Interviewer: The target is stringent starvation protein B from Alphaproteobacteria: MQNDNNKPIINYDSLTIQAMRNLVKNVLDDVSRNGLPNKHHFYITFITNYENVEIPKDIKSNYPDEMTIVIENSFWDLLVQENNFSLKLSFDGIKKILIIPFNSLIAFSDPYANFHLKFPKLDYNETEKLNSKSTDKINIVNIKDFKKDK

The starting binder is a nanobody: QVQLVESGGGLVQPGGSLRLSCVASGFTFSSVSIYEDGWFRQAPGKEREGLSRIYNAPQAYTSYSDSVKGRFTISRDNAKNTVYLQMNSLKPEDTAVYYCARMDLSSWNIPLYTYWGQGTQVTVSS

Structure prediction before any mutation:
């Protein structure tokens, strides 16, 4: 008789986070095809030192933890891919490309729609950073990140 | 403690110009401070109207309502902790109390304008 107690459990927290990231992906994909509806604008906050984040080096050195971008009138070339989106934004009058993985997002807001999402901020250290280059951090959800209210 | 103080209001003739200033105190610009400043106005018996926004993070971003686009210009002087609204080609319908406001984006809060100035009166009349 085979004892198998390694059955996976349903991790609703992880599934919910992934569903919310897919929601943002679908919203941005619709905007890339159909344009931003009038009066809507987005605030998107992401972890700047997350793997595969690409932003200008001078910005990354000044914003080592997180950064918020605004999508309204002054964005160009929004492209949504499987795991990231890219766009151009203006920095001191110069358009620069950003590549932002959906897994790096920590907040998405559309104030006109009164719609606001928060994503858990993952704990991070240098040892986990070295190990996580081949490991998906989003599959490790710290239960402390899902406290009731802020 | 954040405080915002507007100045530069007054009486002006139609077609004239005014420059409003909003001095911010109680915080400093830093690599982790992310906020947006805005100008609003409210005429008697009307709802408060958003006019313009300027983002302070590295992204150069400004936005204007259709009612003021092309006539009003928002700008910032970080050394003086000051946001400006240059108002040109003023019309009688621009008569209102003008407010500056700040949205704190760096604390994962819901992006709402939570810091408001006391307002400055602008009157456009012959």
């Amino acid at each position: 008789m085979q004892n198998d107690n390694n059955k996976p459990i349903i991790n609703y927290d992880s599934l919910t986070i992934q569903a919310m990231r897919n929601l943002v992906k679908n919203v941005l994909d619709d905007v890339s095809r159909n344009g931003l509806p009038n009066k809507h604008h987005f605030y998107i906050t992401f972890i700047t030192n997350y793997e595969n984040v690409e932003i200008p080096k001078d910005i990354k050195s000044n914003y080592p933890d997180e950064m918020t971008i605004v999508i309204e009138n002054s964005f160009w070339d929004l492209l949504v891919q499987e795991n990231n989106f890219s766009l151009k934004l203006s920095f001191d009058g110069i358009k620069k490309i950003l590549i932002i993985p959906f897994n790096s997002l920590i907040a998405f807001s559309d104030p006109y729609a009164n719609f606001h999402l928060k994503f858990p901020k993952l704990d991070y250290n240098e040892t986990e950073k070295l190990n996580s280059k081949s490991t998906d951090k989003i599959n490790i959800v710290n239960i402390k990140d899902f406290k009731k209210d802020k | 403690q954040v405080q915002l103080v507007e100045s530069g209001g007054g009486l002006v003739q139609p077609g004239g110009s005014l420059r409003l200033s909003c001095v911010a105190s109680g915080f400093t610009f830093s690599s982790v401070s992310i906020y947006e400043d805005g100008w609003f106005r409210q005429a008697p018996g009307k709802e408060r109207e958003g006019l313009s926004r300027i983002y302070n993070a590295p992204q150069a971003y400004t936005s204007y309502s259709d009612s003021v686009k092309g006539r009003f210009t928002i700008s910032r002087d970080n050394a003086k902790n000051t946001v400006y609204l240059q108002m040109n080609s003023l019309k009688p319908e621009d008569t209102a109390v003008y407010y500056c406001a700040r949205m704190d984006l760096s604390s994962w809060n819901i992006p709402l304008y939570t810091y408001w100035g006391q307002g400055t009166q602008v009157t456009v009349s012959s």

Where do they meet?

Designer: Mostly along the target's strands and adjoining loops. CDR1 touches target Y63, CDR2 covers target V70, E72 and F91, and CDR3 reaches from target Y43 to K118. Numbering is sequential along each chain. All structures and outcomes here are computed predictions, judged at the interface, rather than measurements.

Interviewer: What does P111G do in the binder's CDR3?

Designer: It comes out behind the start in the prediction. Proline rests against target Y43 and S109, while the mutant cannot be placed reliably. Glycine probably sacrifices both packing and loop stiffness.

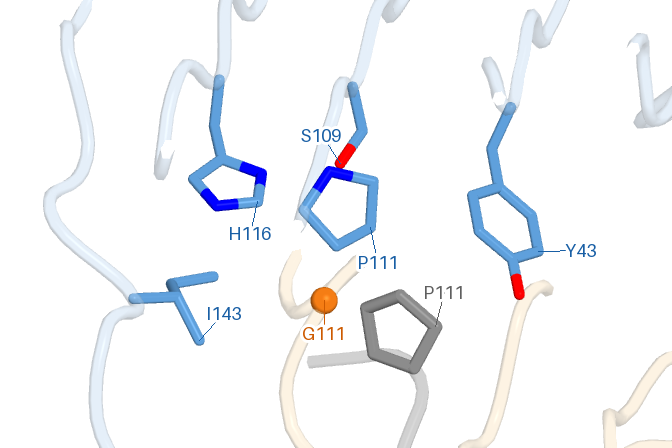
Binder P111G near target Y43 and S109, with the old side chain gray, the new orange and target residues blue. These views use one predicted model apiece and draw its polar contacts as dashes; the discussion ignores those that don't recur across predictions.

Interviewer: And R53T, in CDR2?

Designer: That falls far behind. Arginine lies against target H41 and forms a salt bridge with target E72. The mutant's pose is uncertain, but a short, neutral threonine cannot supply that charge pairing.

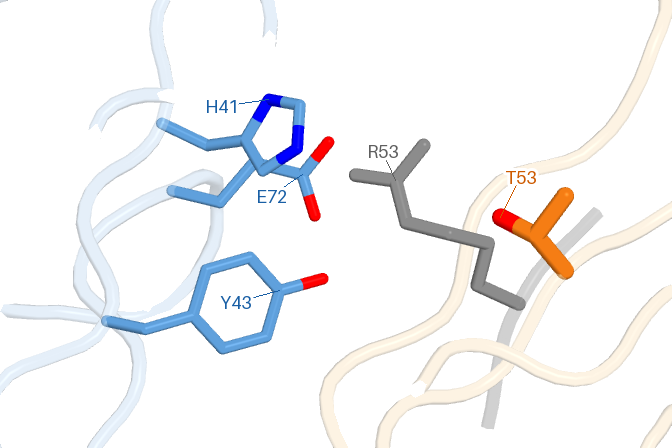
R53T beside target H41, Y43 and E72.

Interviewer: How about M103W in CDR3?

Designer: The prediction puts it far behind. Flexible methionine fits against target Y43, whereas tryptophan yields no dependable pose. Its rigid rings may be too bulky here.

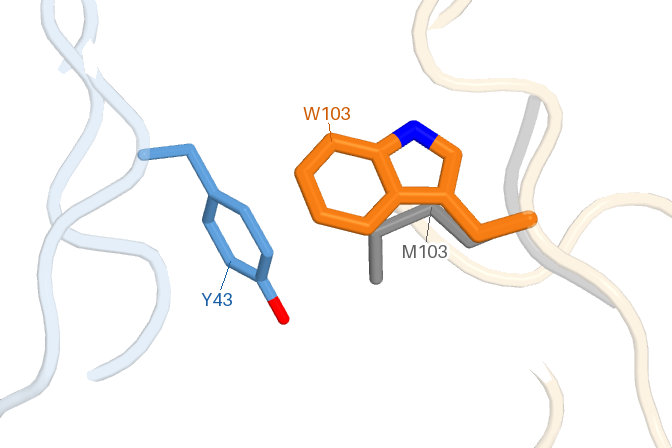
M103W laid onto the earlier pose, beside target Y43.

Interviewer: What about A60Q in CDR2?

Designer: It comes out ahead and becomes the working design. Alanine only grazes target S90. Glutamine nestles against that serine, hydrogen-bonds to it through both backbone and side chain, and bonds to the backbone of target G93. A longer polar group seems to suit this strand and loop.

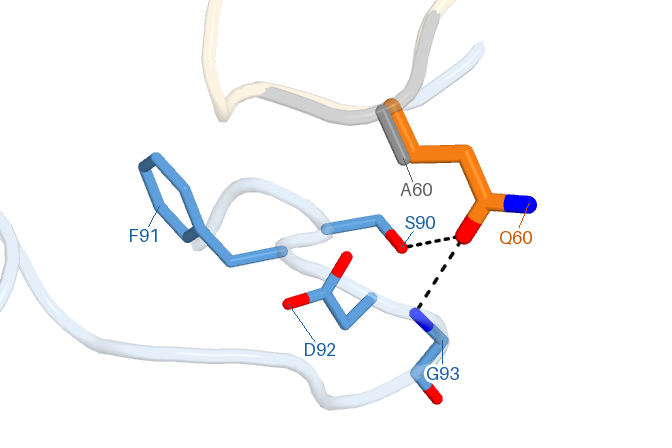
A60Q with target S90, F91, D92 and G93.

Interviewer: With Q60 in place, how does nearby P58K fare?

Designer: It lands far behind. Proline sits among target I59, Y63 and F91, and the mutant has no trustworthy placement. A charged lysine is probably a poor match for this hydrophobic patch.

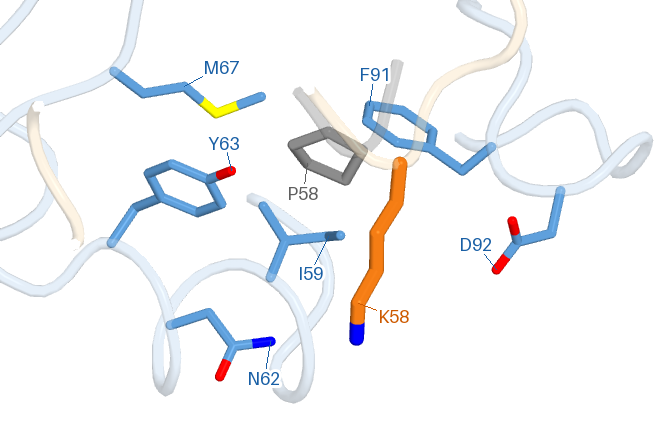
P58K laid onto the earlier pose, near target I59, Y63 and F91.

Interviewer: And Y55T, also in CDR2?

Designer: This mutant trails by a wide margin. Tyrosine covers target V70 and hydrogen-bonds to the backbone of target T68. Threonine has a hydroxyl too, but likely lacks the reach, although its pose is too doubtful to tell.

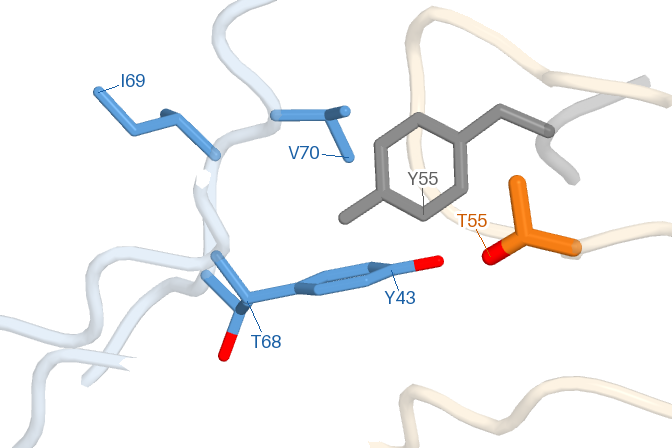
Y55T near target T68 and V70.

Interviewer: What happens with Q59I in that loop?

Designer: It comes out far behind. Glutamine tucks against target V70, L89 and F91 while hydrogen-bonding to the V70 backbone. Isoleucine leaves the docking uncertain. Its side chain cannot make that bond, which may matter despite the greasy surroundings.

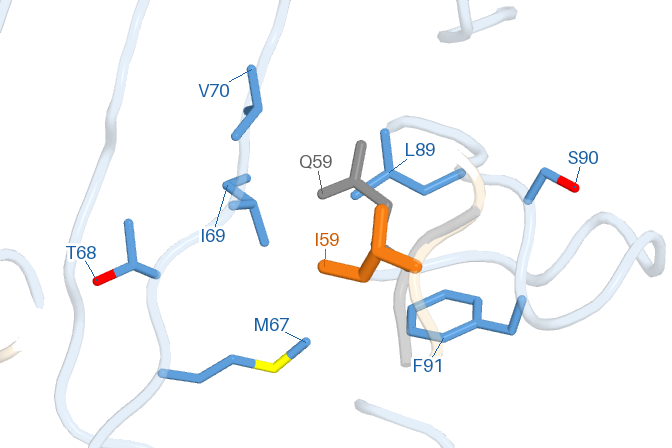
Q59I among target V70, L89 and F91.

Interviewer: What about R53E?

Designer: Far behind in the prediction, with no reliable pose. Where arginine meets target H41 and pairs with target E72, glutamate would bring a negative charge, which E72 presumably repels.

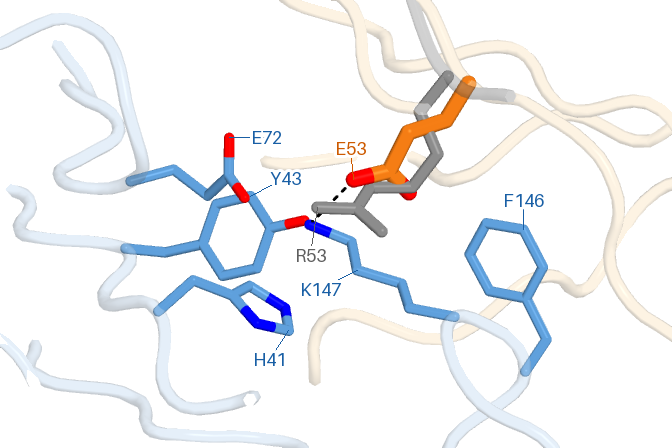
R53E near target H41 and E72.

Interviewer: And Q59R?

Designer: It also ends up far behind, its placement unresolved. Arginine can donate hydrogen bonds, but may be too long and charged to replace glutamine against target V70, L89 and F91. Together with isoleucine, it suggests a need for a neutral polar group.

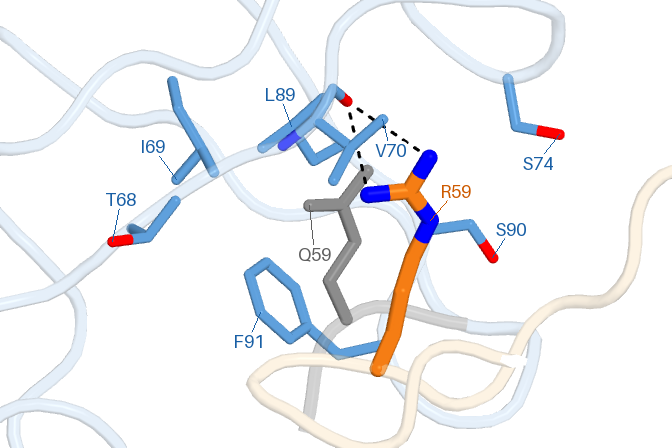
Q59R with target V70, L89 and F91.

Interviewer: How does Y61N do, further along CDR2?

Designer: The prediction places it ahead, so N61 joins Q60 in the working design. Tyrosine leans on target V70 and E72 and hydrogen-bonds to E72. Asparagine keeps a bond to E72 and adds one to the backbone of target N73, so a compact amide may fit this loop better. The pose also shifts: binder R53 gains a hydrogen bond to target H41, and binder P58 meets target M67.

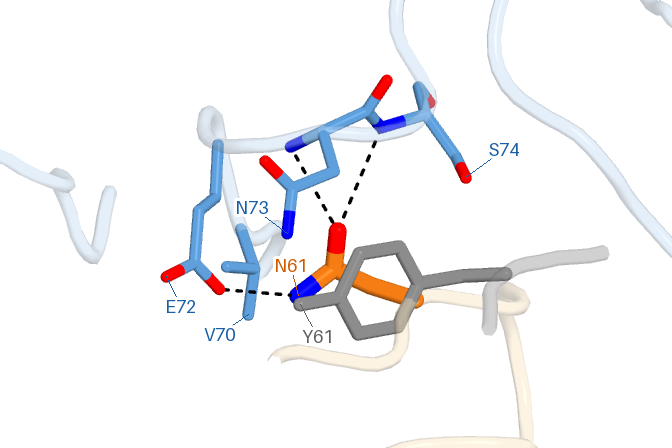
Y61N beside target V70, E72 and N73.

Interviewer: What does I34Y do in CDR1?

Designer: It comes out ahead and is carried forward too. Both side chains touch target Y63, but tyrosine also hydrogen-bonds to the backbone of target E66, plausibly anchoring the loop. As the pose shifts, binder V32 leaves target N62 and Y63, and binder S33 meets Y63. Binder N61 now touches target V70, and the backbone of binder S107 bonds to E66.

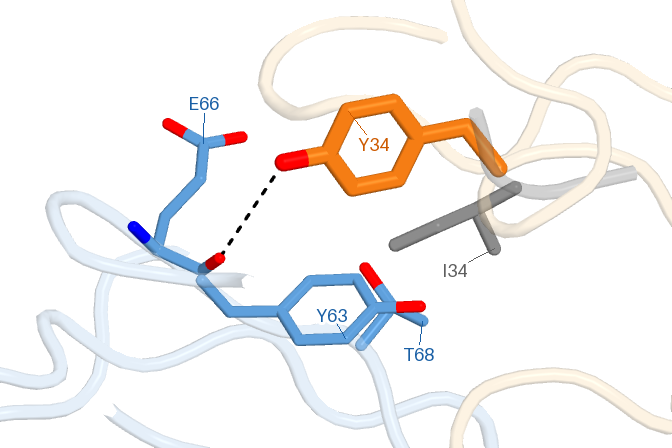
I34Y with target Y63, E66 and T68.

Interviewer: And R53Y on that background?

Designer: It drops far behind, and the complex becomes uncertain. A ring might replace arginine's contact with target H41, but not the salt bridge to target E72. Threonine, glutamate and tyrosine all remove the positive charge, their likely shared problem.

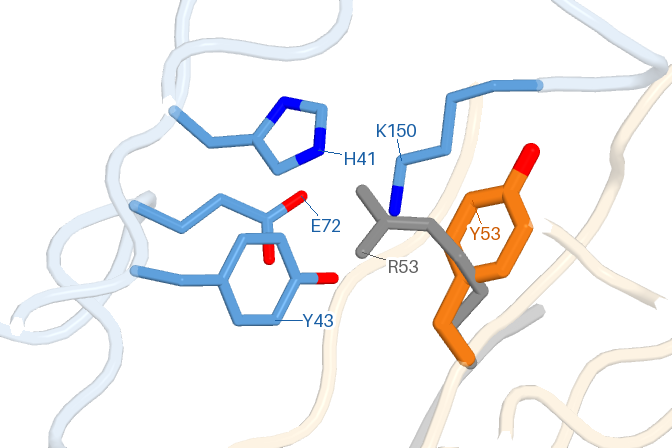
R53Y near target H41, Y43 and E72.

Interviewer: What about the reversal, N61Y?

Designer: That comes out behind, so N61 stays. Tyrosine keeps the contact with target V70 and the bond to target E72, but gives up asparagine's bonds to the target backbone, now at N73 and S74. The pose moves, and binder Q60 loses a hydrogen bond to target S90. Bonding to the loop again seems worth more than bulk.

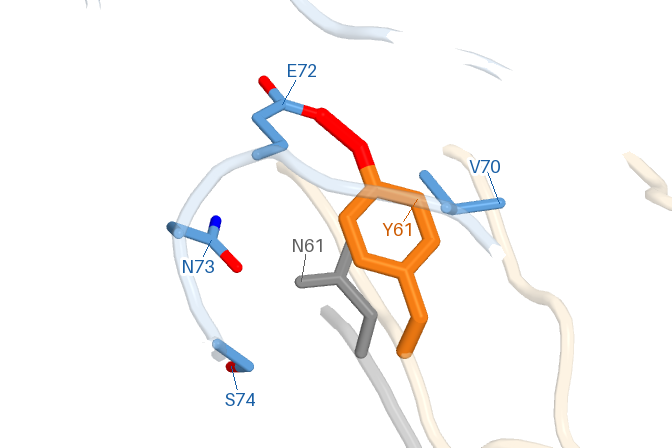
N61Y beside target V70, E72, N73 and S74.

Interviewer: How does the binder mutation P111N fare?

Designer: The prediction leaves it far behind. Proline's contacts with target Y43, S109 and H116 give way to a hydrogen bond with target N114. In the shifted pose, binder S33, Q60 and N61 lose contacts too. As with glycine, the ring's packing and rigidity seem hard to replace.

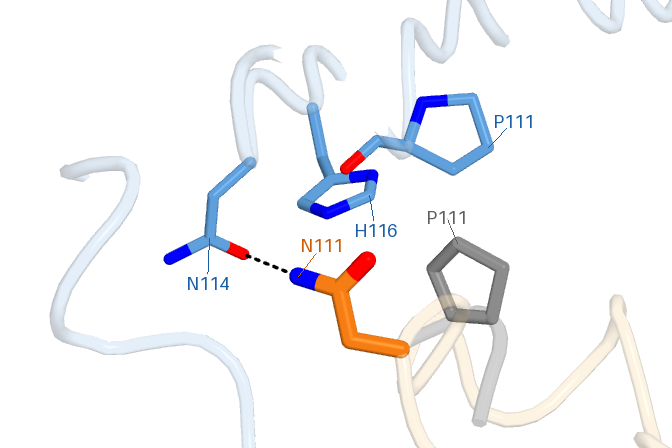
Binder P111N near target N114 and H116, with the old binder laid onto the new pose.

Interviewer: And W108Y in CDR3?

Designer: It comes out about level, and the working design keeps tryptophan. Either residue hydrogen-bonds to target K118 through its own backbone, which may explain why the choice of ring matters little.

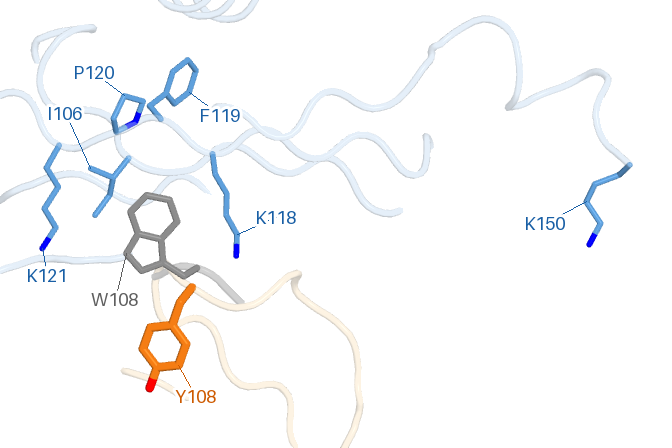
W108Y near target I106, K118 and K121.

Interviewer: What about Y55W?

Designer: It falls behind. Tryptophan keeps the contact with target V70 and spreads against target Y43 and T68, but lacks tyrosine's bond to the T68 backbone. Binder N61, L105 and S107 also lose interactions with target S74, T68 and E66, respectively. Taken with threonine, this suggests that both tyrosine's reach and its hydroxyl count.

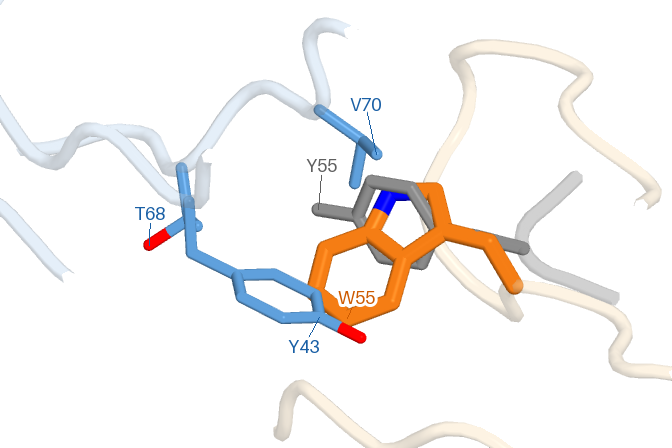
Y55W against target Y43, T68 and V70.

Interviewer: Which design is best overall?

Designer: A60Q+Y61N+I34Y, which comes out far ahead of the start and has a confidently predicted interface: QVQLVESGGGLVQPGGSLRLSCVASGFTFSSVSYYEDGWFRQAPGKEREGLSRIYNAPQQNTSYSDSVKGRFTISRDNAKNTVYLQMNSLKPEDTAVYYCARMDLSSWNIPLYTYWGQGTQVTVSS

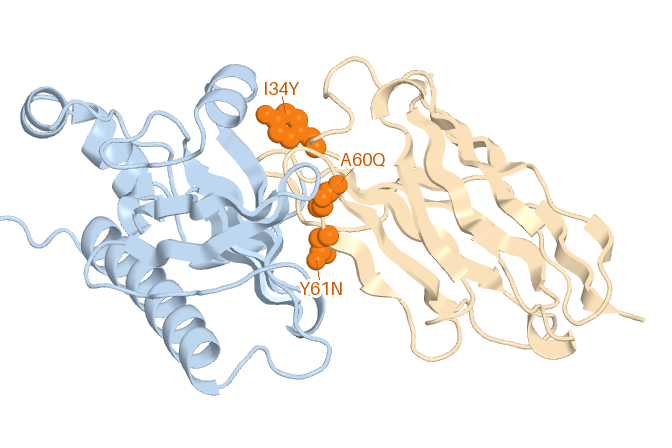
The final complex, with the target pale blue, the binder pale orange and the A60Q+Y61N+I34Y side chains as orange spheres.

Interviewer: So what does this target want from a binder?

Designer: The predictions favor side chains that hydrogen-bond to its backbone: tyrosines at binder 34 and 55 for target E66 and T68, glutamines at 59 and 60 for target V70 and G93, and asparagine at 61 for target N73 and S74. They also favor a positive arginine at binder 53 opposite target E72, prolines at binder 58 and 111 against the target's aromatic surfaces, and flexible methionine at binder 103 beside target Y43. Binder 108 accepts tryptophan or tyrosine.

On the binder, they argue against removing or reversing the charge at 53, adding positive charge at 58 or 59, making 59 purely hydrophobic, shortening 55, or giving up proline at 111. Extra bulk is no shortcut either: tryptophan at 55 or 103 and tyrosine at 61 are all disfavored.